Mutating a minibinder against a bacterial DinB-like protein

The target is a bacterial DinB-like domain-containing protein.

Target sequence: MSSVETLIAAFADEDRRLRDLARIFPVRFREVPPEHGQISLKQTLGHLAFWDRFTVEFFDARCHRRAVDAMTLGEFEHRNRAELERIYDMPYEQAHEIYKTATNVLLTFLREHWDDLDAEARANFNIPLKHRRHHRRLLAKALEVFAPGLAAGEEAREKAG

Starting binder sequence: NFSMKLIDVIIFLIFQLLAKLDKIDLEAKKTGKNSKDAKKIKKKLRKKMKKLQKIIDKFLDKD

Predicted complex (target, then binder):
């Protein structure tokens, strides 16, 4: 299996795990942060979609123009906050669809442009995967807060499957 | 109010270091020069990126 096929499979697996958590997540808690300073399931979906789109934008520019604009941390924080505020105002189903679309855009980018990436880009494309895994694990913890029995059952099913 | 988590900041810093590597490669292509100073800077940037990735891995281990 090629390195890109391994990476795509890892992204697909994290996407499946996250969607399985979302499927069993209690409907009444979809938009509720599990604790102060955390984000809700809906906000997590939007946040990951924003990062997926940013990732594609960043590496696409690297592939085709070879110059990448130096966005400041403050500018990136502003864009991230604006996206979370936009997600706050939309229905959950729309946020979920935005997440699905962004995931498909990322996977399509990998399939079509992996060979156009330089060695540095390829070596660091696992970072968006680590970020997604982090948020998936945070969602699993949020499920433990809202529905302790469900979180334990989902973990057992994933290990068995 | 929402703020970026520390892990998001660290990941963004890695992306900024990648952008710096791009800029060095673009400058080298433009001038046609393979500078020893450019190679040293790129090596330092790669080292810094590896350190940041280790910090991310520690975050993942703590979760």
């Amino acid at each position: 299996m090629s390195s890109v096929e391994t990476l795509i499979a890892a992204f697909a697996d994290e996407d499946r795990r996250l969607r399985d958590l979302a499927r069993i997540f209690p409907v009444r808690f979809r938009e509720v942060p599990p604790e102060h300073g955390q984000i809700s399931l809906k906000q997590t979906l939007g946040h990951l979609a924003f990062w997926d789109r940013f990732t594609v934008e960043f590496f696409d520019a690297r592939c085709h123009r070879r110059a990448v604009d130096a966005m400041t941390l403050g500018e990136f924080e502003h864009r991230n906050r604006a996206e979370l505020e936009r997600i706050y105002d939309m229905p959950y189903e729309q946020a979920h669809e935005i997440y699905k679309t962004a995931t498909n855009v990322l996977l399509t980018f990998l399939r079509e442009h992996w060979d156009d990436l330089d060695a540095e880009a390829r070596a660091n494309f696992n970072i968006p995967l680590k970020h997604r895994r982090h948020h998936r694990r945070l969602l699993a913890k949020a499920l433990e807060v809202f529905a302790p029995g469900l979180a334990a059952g989902e973990e057992a099913r994933e290990k068995a499957g | 109010n929402f703020s970026m988590k520390l892990i998001d900041v660290i990941i963004f810093l890695i992306f900024q270091l990648l952008a710096k590597l791009d800029k060095i490669d673009l400058e080298a292509k433009k001038t046609g020069k393979n500078s020893k100073d450019a190679k040293k800077i790129k090596k330092k940037l790669r080292k810094k990126m590896k350190k940041l990735q280790k910090i991310i891995d520690k975050f993942l281990d703590k979760d």

All the structures and binding effects described here come from computational prediction, and none from laboratory measurement.

Problem: In what direction, if any, would mutating the binder's Met4 to Ile and Asp22 to Asn move predicted binding?

Solution: It stays put. Residue 4 keeps the target's Glu77 and trades Phe76 for Asn80. Asn22 gives up a salt bridge to the target's Arg62 but hydrogen-bonds to the Arg66 backbone. The starting binder remains the best design so far, and each mutant builds on whichever design holds that place.

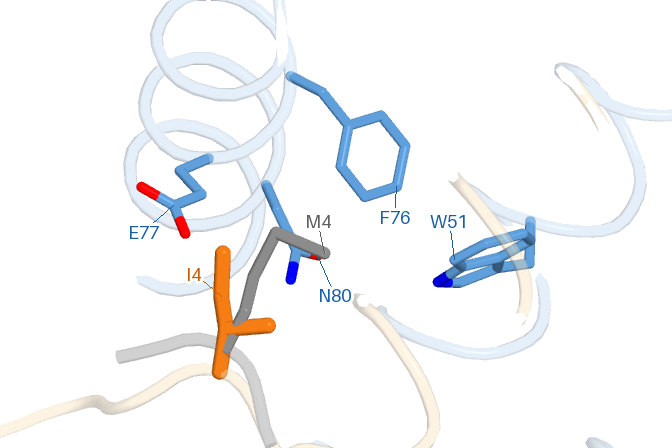
Met4 to Ile near the target's Phe76, Glu77 and Asn80, with the old side chain gray, the new one orange and target residues blue. Throughout, dashed lines are the polar contacts of just the one model drawn; the text counts only contacts that most of the models share.

Problem: How does predicted binding shift, if at all, with Gln53 to Arg?

Solution: It doesn't shift appreciably. Arg53, on the binder's second helix, keeps the hydrogen bond to the target's Asn124 and the contact with Ile127. Losing the bond to Lys130 costs little, as does losing the binder's Asp22 salt bridge.

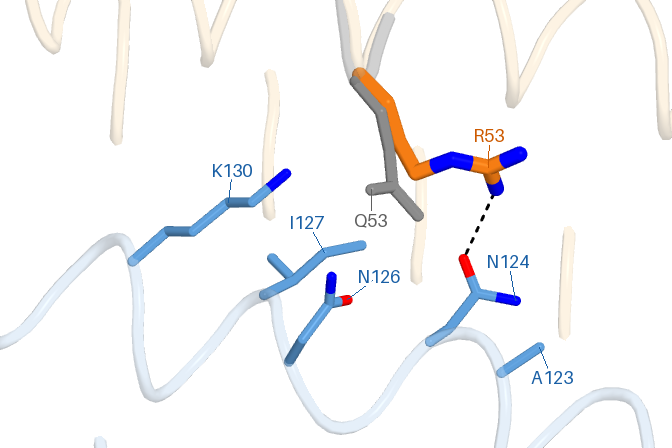
Gln53 to Arg beside the target's Asn124, Ile127 and Lys130.

Problem: Is Phe2 to His with Gln16 to Arg positive, negative or null for predicted affinity?

Solution: Null, most likely. Phe2 rests against the target's Leu84, which His2 only grazes, and Arg16 loses the glutamine's hydrogen bond to the target's Met71 backbone. Neither contact seems essential.

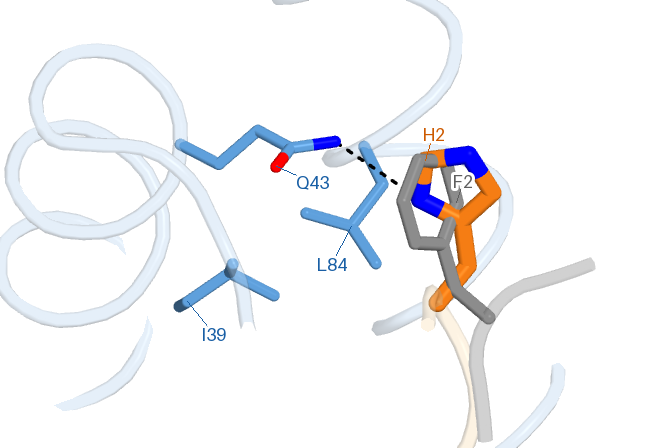
Phe2 to His near the target's Ile39, Gln43 and Leu84.

Problem: Does Asp22 to Asn alone strengthen the binder's modelled hold on the target?

Solution: No, it stays roughly where it was. The neutral amide still lies against the target's Arg62, and a hydrogen bond to the Arg66 backbone and contact with Val68 may offset the lost salt bridge.

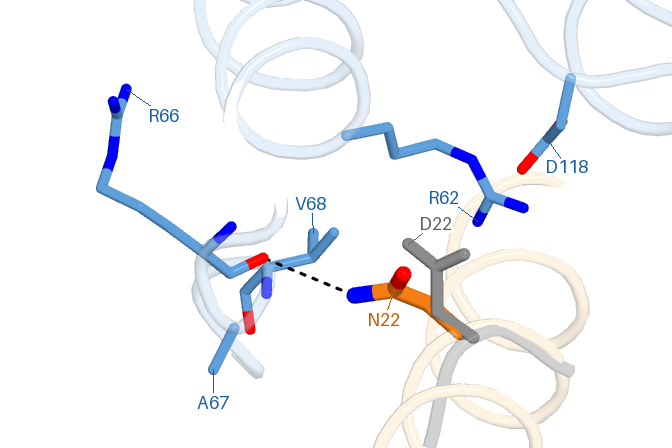
Asp22 to Asn among the target's Arg62, Arg66 and Val68.

Problem: What is the expected affinity change for Leu18 to Phe with Asp57 to Ser?

Solution: A decrease. Phe18, on the first helix, still meets the target's Phe58 and Phe59 but loses Asn124 and a backbone hydrogen bond to Arg62. Ser57 reduces a salt bridge with the target's Lys130 to a hydrogen bond. The ring may be too bulky, though either mutation could be responsible.

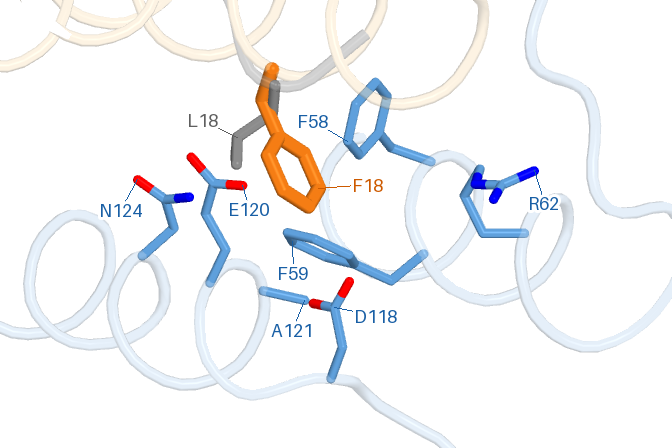
Leu18 to Phe beside the target's Phe58, Phe59 and Asn124.

Problem: Does the mutant with Asp8 to Leu, Leu18 to Tyr and Leu60 to Ile enhance predicted binding?

Solution: No, it reduces it sharply. Leu8 cannot make the aspartate's hydrogen bonds to the target's His47 and His131. Tyr18 bonds to the target's Asp118 but loses the same contacts as Phe18, while Ile60 keeps the leucine's partners. The greasy residue between histidines and the large ring are both plausible causes.

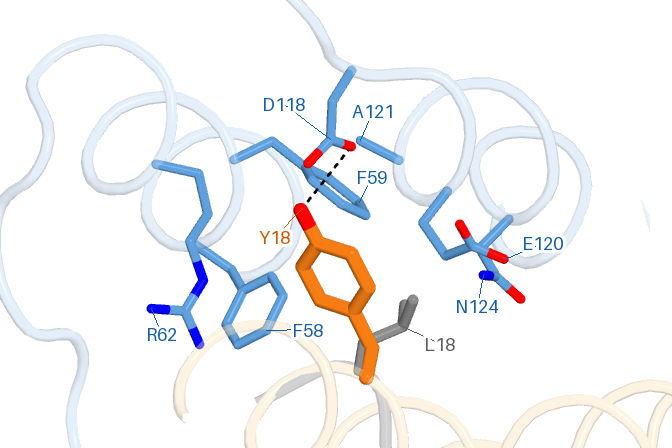
Leu18 to Tyr near the target's Phe58, Phe59 and Asp118.

Problem: Which way, if any, would Phe2 to Met move predicted binding?

Solution: Neither way. Met2 leaves the target's Leu84 and finds no lasting partner, which suggests that this loop position contributes little in the starting binder.

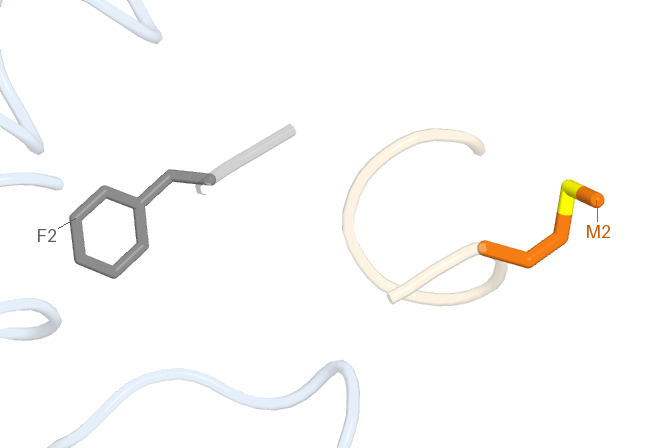
Phe2 to Met, with the old binder laid onto the new pose and no target residue close enough to draw.

Problem: Can you say how modelled binding shifts with Gln53 to His?

Solution: It hardly shifts. Like arginine, histidine keeps the target's Asn124 and Ile127 and drops the hydrogen bond to Lys130, so that bond again looks dispensable.

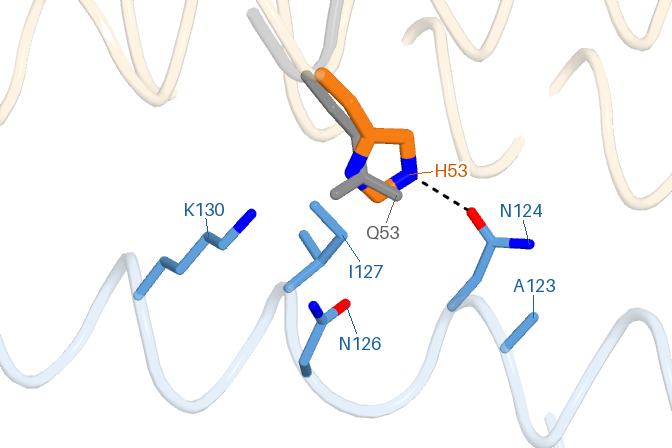
Gln53 to His beside the target's Asn124, Ile127 and Lys130.

Problem: Rate the combination of Gln16 to Arg, Asp22 to Thr and Asp63 to Leu as positive, negative or null for predicted affinity.

Solution: Positive, most likely. At the binder's tail, Leu63 replaces a salt bridge to the target's Lys141 with nonpolar contact along His134, Arg137, Leu138 and Lys141. Thr22 hydrogen-bonds to the target's Arg62, while Arg16 only skims the surface. The broader burial of Leu63 is a plausible explanation, but it is not tested alone. All three mutations carry forward in the best design so far.

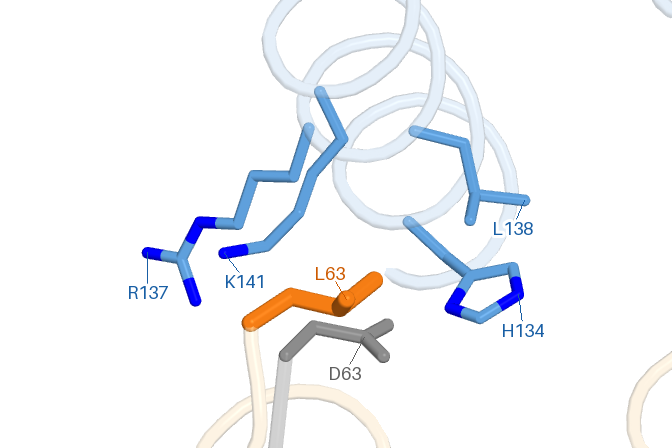
Asp63 to Leu alongside the target's His134, Arg137, Leu138 and Lys141.

Problem: Does Arg16 to Ala with Arg46 to Gln strengthen the predicted hold?

Solution: No, it stays about the same. Ala16 gives up only glancing contacts. Gln46 hydrogen-bonds to the target's Glu120 in place of a salt bridge, so a neutral polar partner appears sufficient.

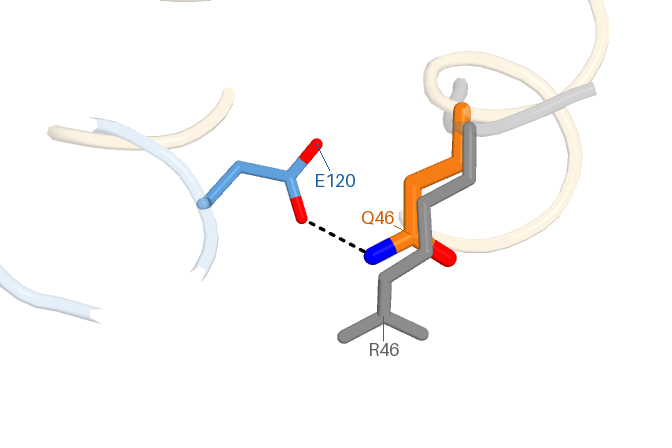
Arg46 to Gln beside the target's Glu120.

Problem: What affinity change is expected for Lys5 to Arg?

Solution: None to speak of. Arg5 exchanges a hydrogen bond to the target's Gly37 backbone for one to Gln38 and also reaches Leu138, apparently an even trade.

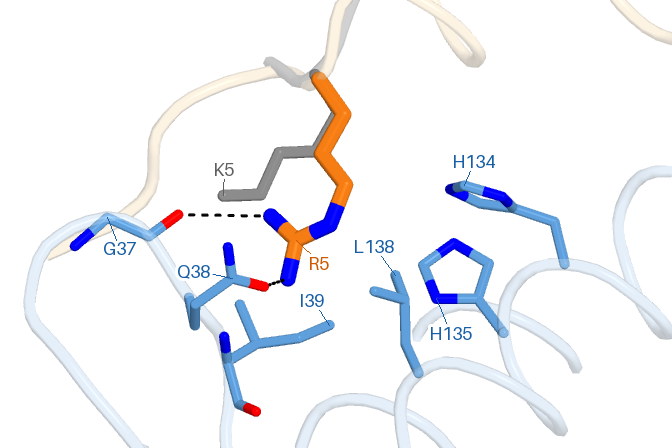
Lys5 to Arg near the target's Gly37, Gln38 and Leu138.

Problem: Does Phe2 to Tyr with Asp8 to Glu enhance computed binding?

Solution: Yes, it does. Glu8, longer by one carbon, keeps the hydrogen bonds to the target's His47 and His131 and adds His135. Tyr2 retains the target's Ile39 and Leu84 and also touches His47. Better reach into the histidine cluster may explain the gain, though the mutations arrive together. Both join the best design so far.

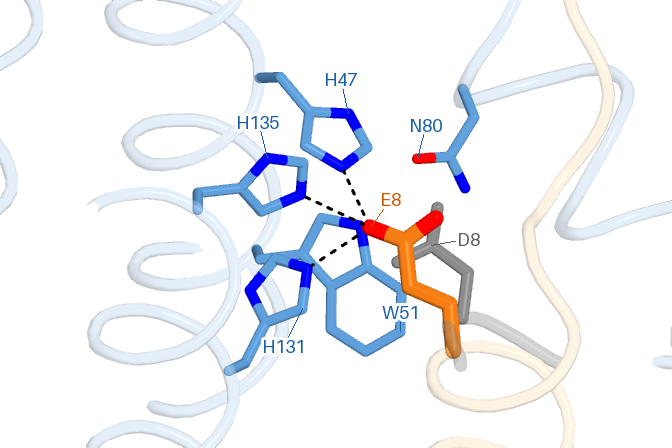
Asp8 to Glu among the target's His47, His131 and His135.

Problem: In what direction would Ser3 to Asp with Ile56 to Val move predicted binding?

Solution: It stays put. Asp3 gains a salt bridge to the target's Arg81, and Val56 still leans on Lys130. The binder's Ile14 and Leu18 lose touch with the target's Asn124, which may cancel any benefit.

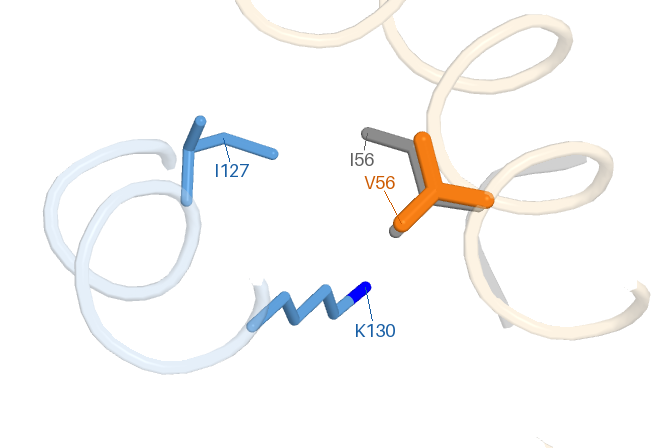
Ile56 to Val near the target's Ile127 and Lys130.

Problem: How does predicted binding shift with Leu18 to Tyr, Ala19 to Gln and Leu60 to Lys?

Solution: It shifts steeply downward. Tyr18 again loses the target's Asn124 and the backbone bond to Arg62, while Gln19 keeps Phe58 and adds Ala70. Lys60 all but leaves the target's Lys130, His134 and Arg137, perhaps repelled by their positive charge. Every mutant with a ring at 18 has fared worse, though always with other mutations present.

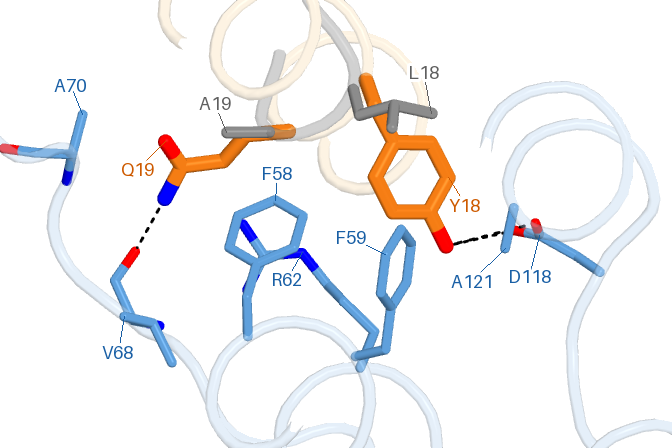
Leu18 to Tyr and Ala19 to Gln near the target's Phe58, Phe59, Ala70 and Asp118.

Problem: Is Ile7 to Ala with Leu26 to Met positive, negative or null for modelled affinity?

Solution: Negative, most likely, and by a wide margin. Ala7 scarcely reaches the target's His134, which isoleucine covers. Met26 keeps the target's Ala67 and moves from Arg65 to Arg66. A gap left at 7 is a reasonable guess, but these modest changes do not fully explain so large a drop.

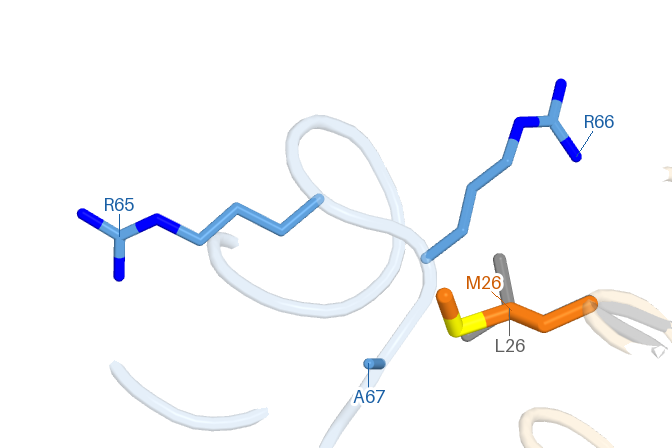
Leu26 to Met beside the target's Arg65, Arg66 and Ala67.

Problem: Does Phe15 to Trp strengthen the predicted hold on the target?

Solution: Yes, it strengthens it. Trp15 keeps the target's Phe54, Thr55, Phe58 and Phe59 and extends to Ile127, so the larger ring probably fills this hydrophobic pocket better. The binder's Asn1 and Ser3 also gain backbone hydrogen bonds to the target's Gly37. This lone mutation earns the credit and enters the best design so far.

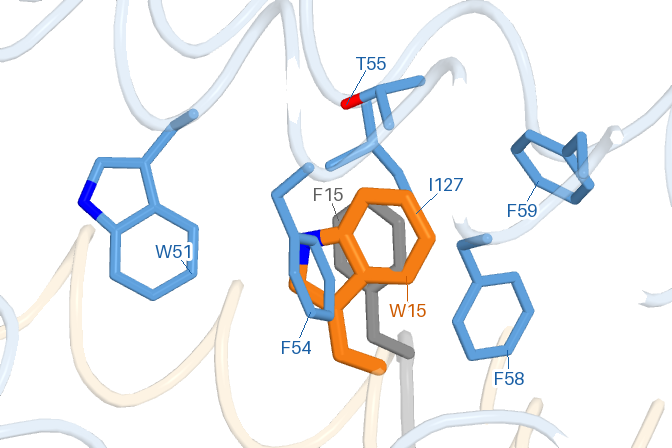
Phe15 to Trp among the target's Phe54, Thr55, Phe58, Phe59 and Ile127.

Problem: What is the expected affinity change for Lys5 to Ser, Lys23 to Asn and Lys29 to Glu together?

Solution: None to speak of. Ser5 hydrogen-bonds to the target's His134, Asn23 bonds to its Val68 backbone, and Glu29 turns a like-charge pairing with its Arg65 into a salt bridge. These gains may be offset as the binder's Leu63 slips off the target's His134 and Leu138.

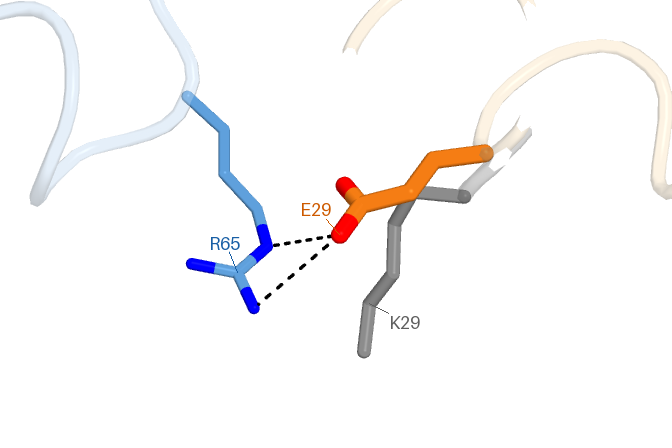
Lys29 to Glu beside the target's Arg65.

Problem: Does Tyr2 to Phe with Leu60 to Glu enhance predicted binding?

Solution: No, it is essentially unaltered. Phe2 keeps the target's Ile39 and Leu84. Glu60 sheds some nonpolar contact but hydrogen-bonds to the target's His134 and forms a salt bridge with Arg137. This basic patch seems to accept an acid more readily than a lysine.

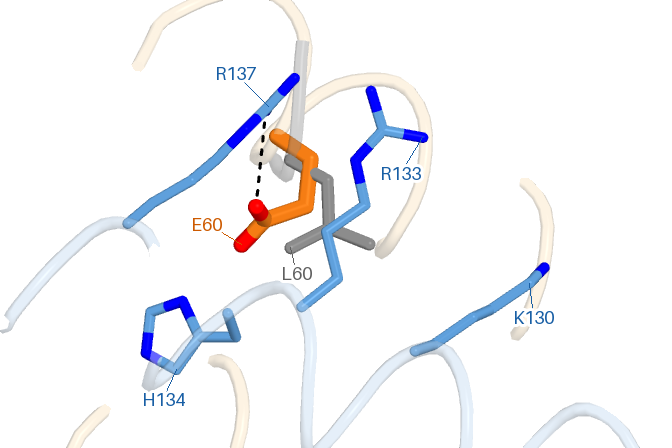
Leu60 to Glu near the target's Lys130, His134 and Arg137.

Problem: Which way would Asn1 to Gly, Lys29 to Glu and Gln53 to Asn move predicted binding?

Solution: Downward, and far. The binder's Gly1 and Ser3 both lose the target's Gly37. The shorter Asn53 keeps hydrogen bonds to the target's Asn124 and Lys130 but loses Ala123 and Asn126. Glu29 pairs with the target's Arg65, as it did earlier without harm, so suspicion falls on the other mutations, although the contacts cannot separate them.

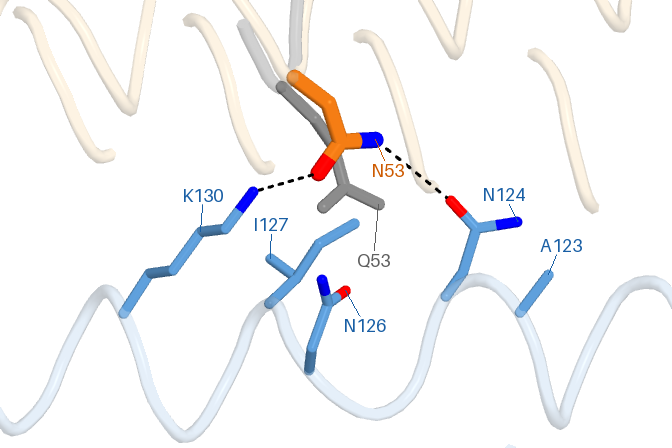
Gln53 to Asn among the target's Ala123, Asn124, Asn126 and Lys130.

The best design overall is the Trp15 mutant, which also carries Tyr2, Glu8, Arg16, Thr22 and Leu63. It is predicted to bind far better than the starting binder, with a confidently modelled interface.

Final binder sequence: NYSMKLIEVIIFLIWRLLAKLTKIDLEAKKTGKNSKDAKKIKKKLRKKMKKLQKIIDKFLDKL

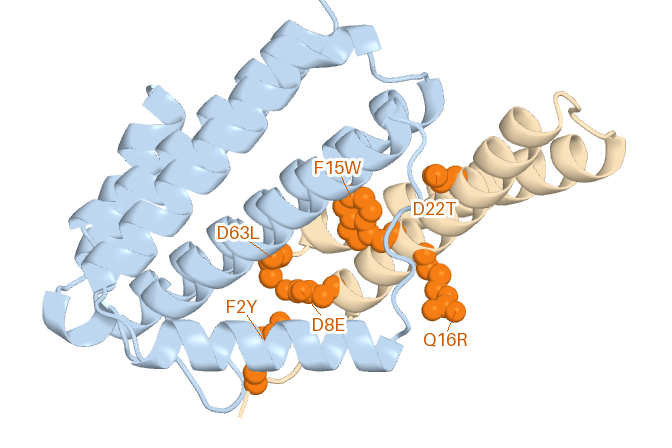
The final complex, with the target pale blue, the binder pale orange and the side chains that differ from the start as orange spheres.

For this target, the predictions favor a hydrophobic face on the binder's first helix: tryptophan at 15 against the target's Phe54, Phe58 and Phe59, leucine at 18 beside it, and isoleucine at 7 over His134. Ile11, Phe12 and Ile14 complete that face but are never varied. Binder position 8 appears to want an acid, with glutamate reaching the target's His47, His131 and His135.

Farther along the binder, the predictions favor a small polar residue at 22 for the target's Arg62, glutamine at 53 near Asn124, aspartate at 57 for Lys130, leucine or glutamate at 60, and leucine at 63 by Leu138. Binder positions 2, 5, 16 and 46 tolerate variety, and added salt bridges bring no clear predicted gain. The changes to avoid, each seen only alongside others, are rings at 18, leucine at 8, alanine at 7 and lysine at 60, with glycine at 1 and asparagine at 53 also suspect.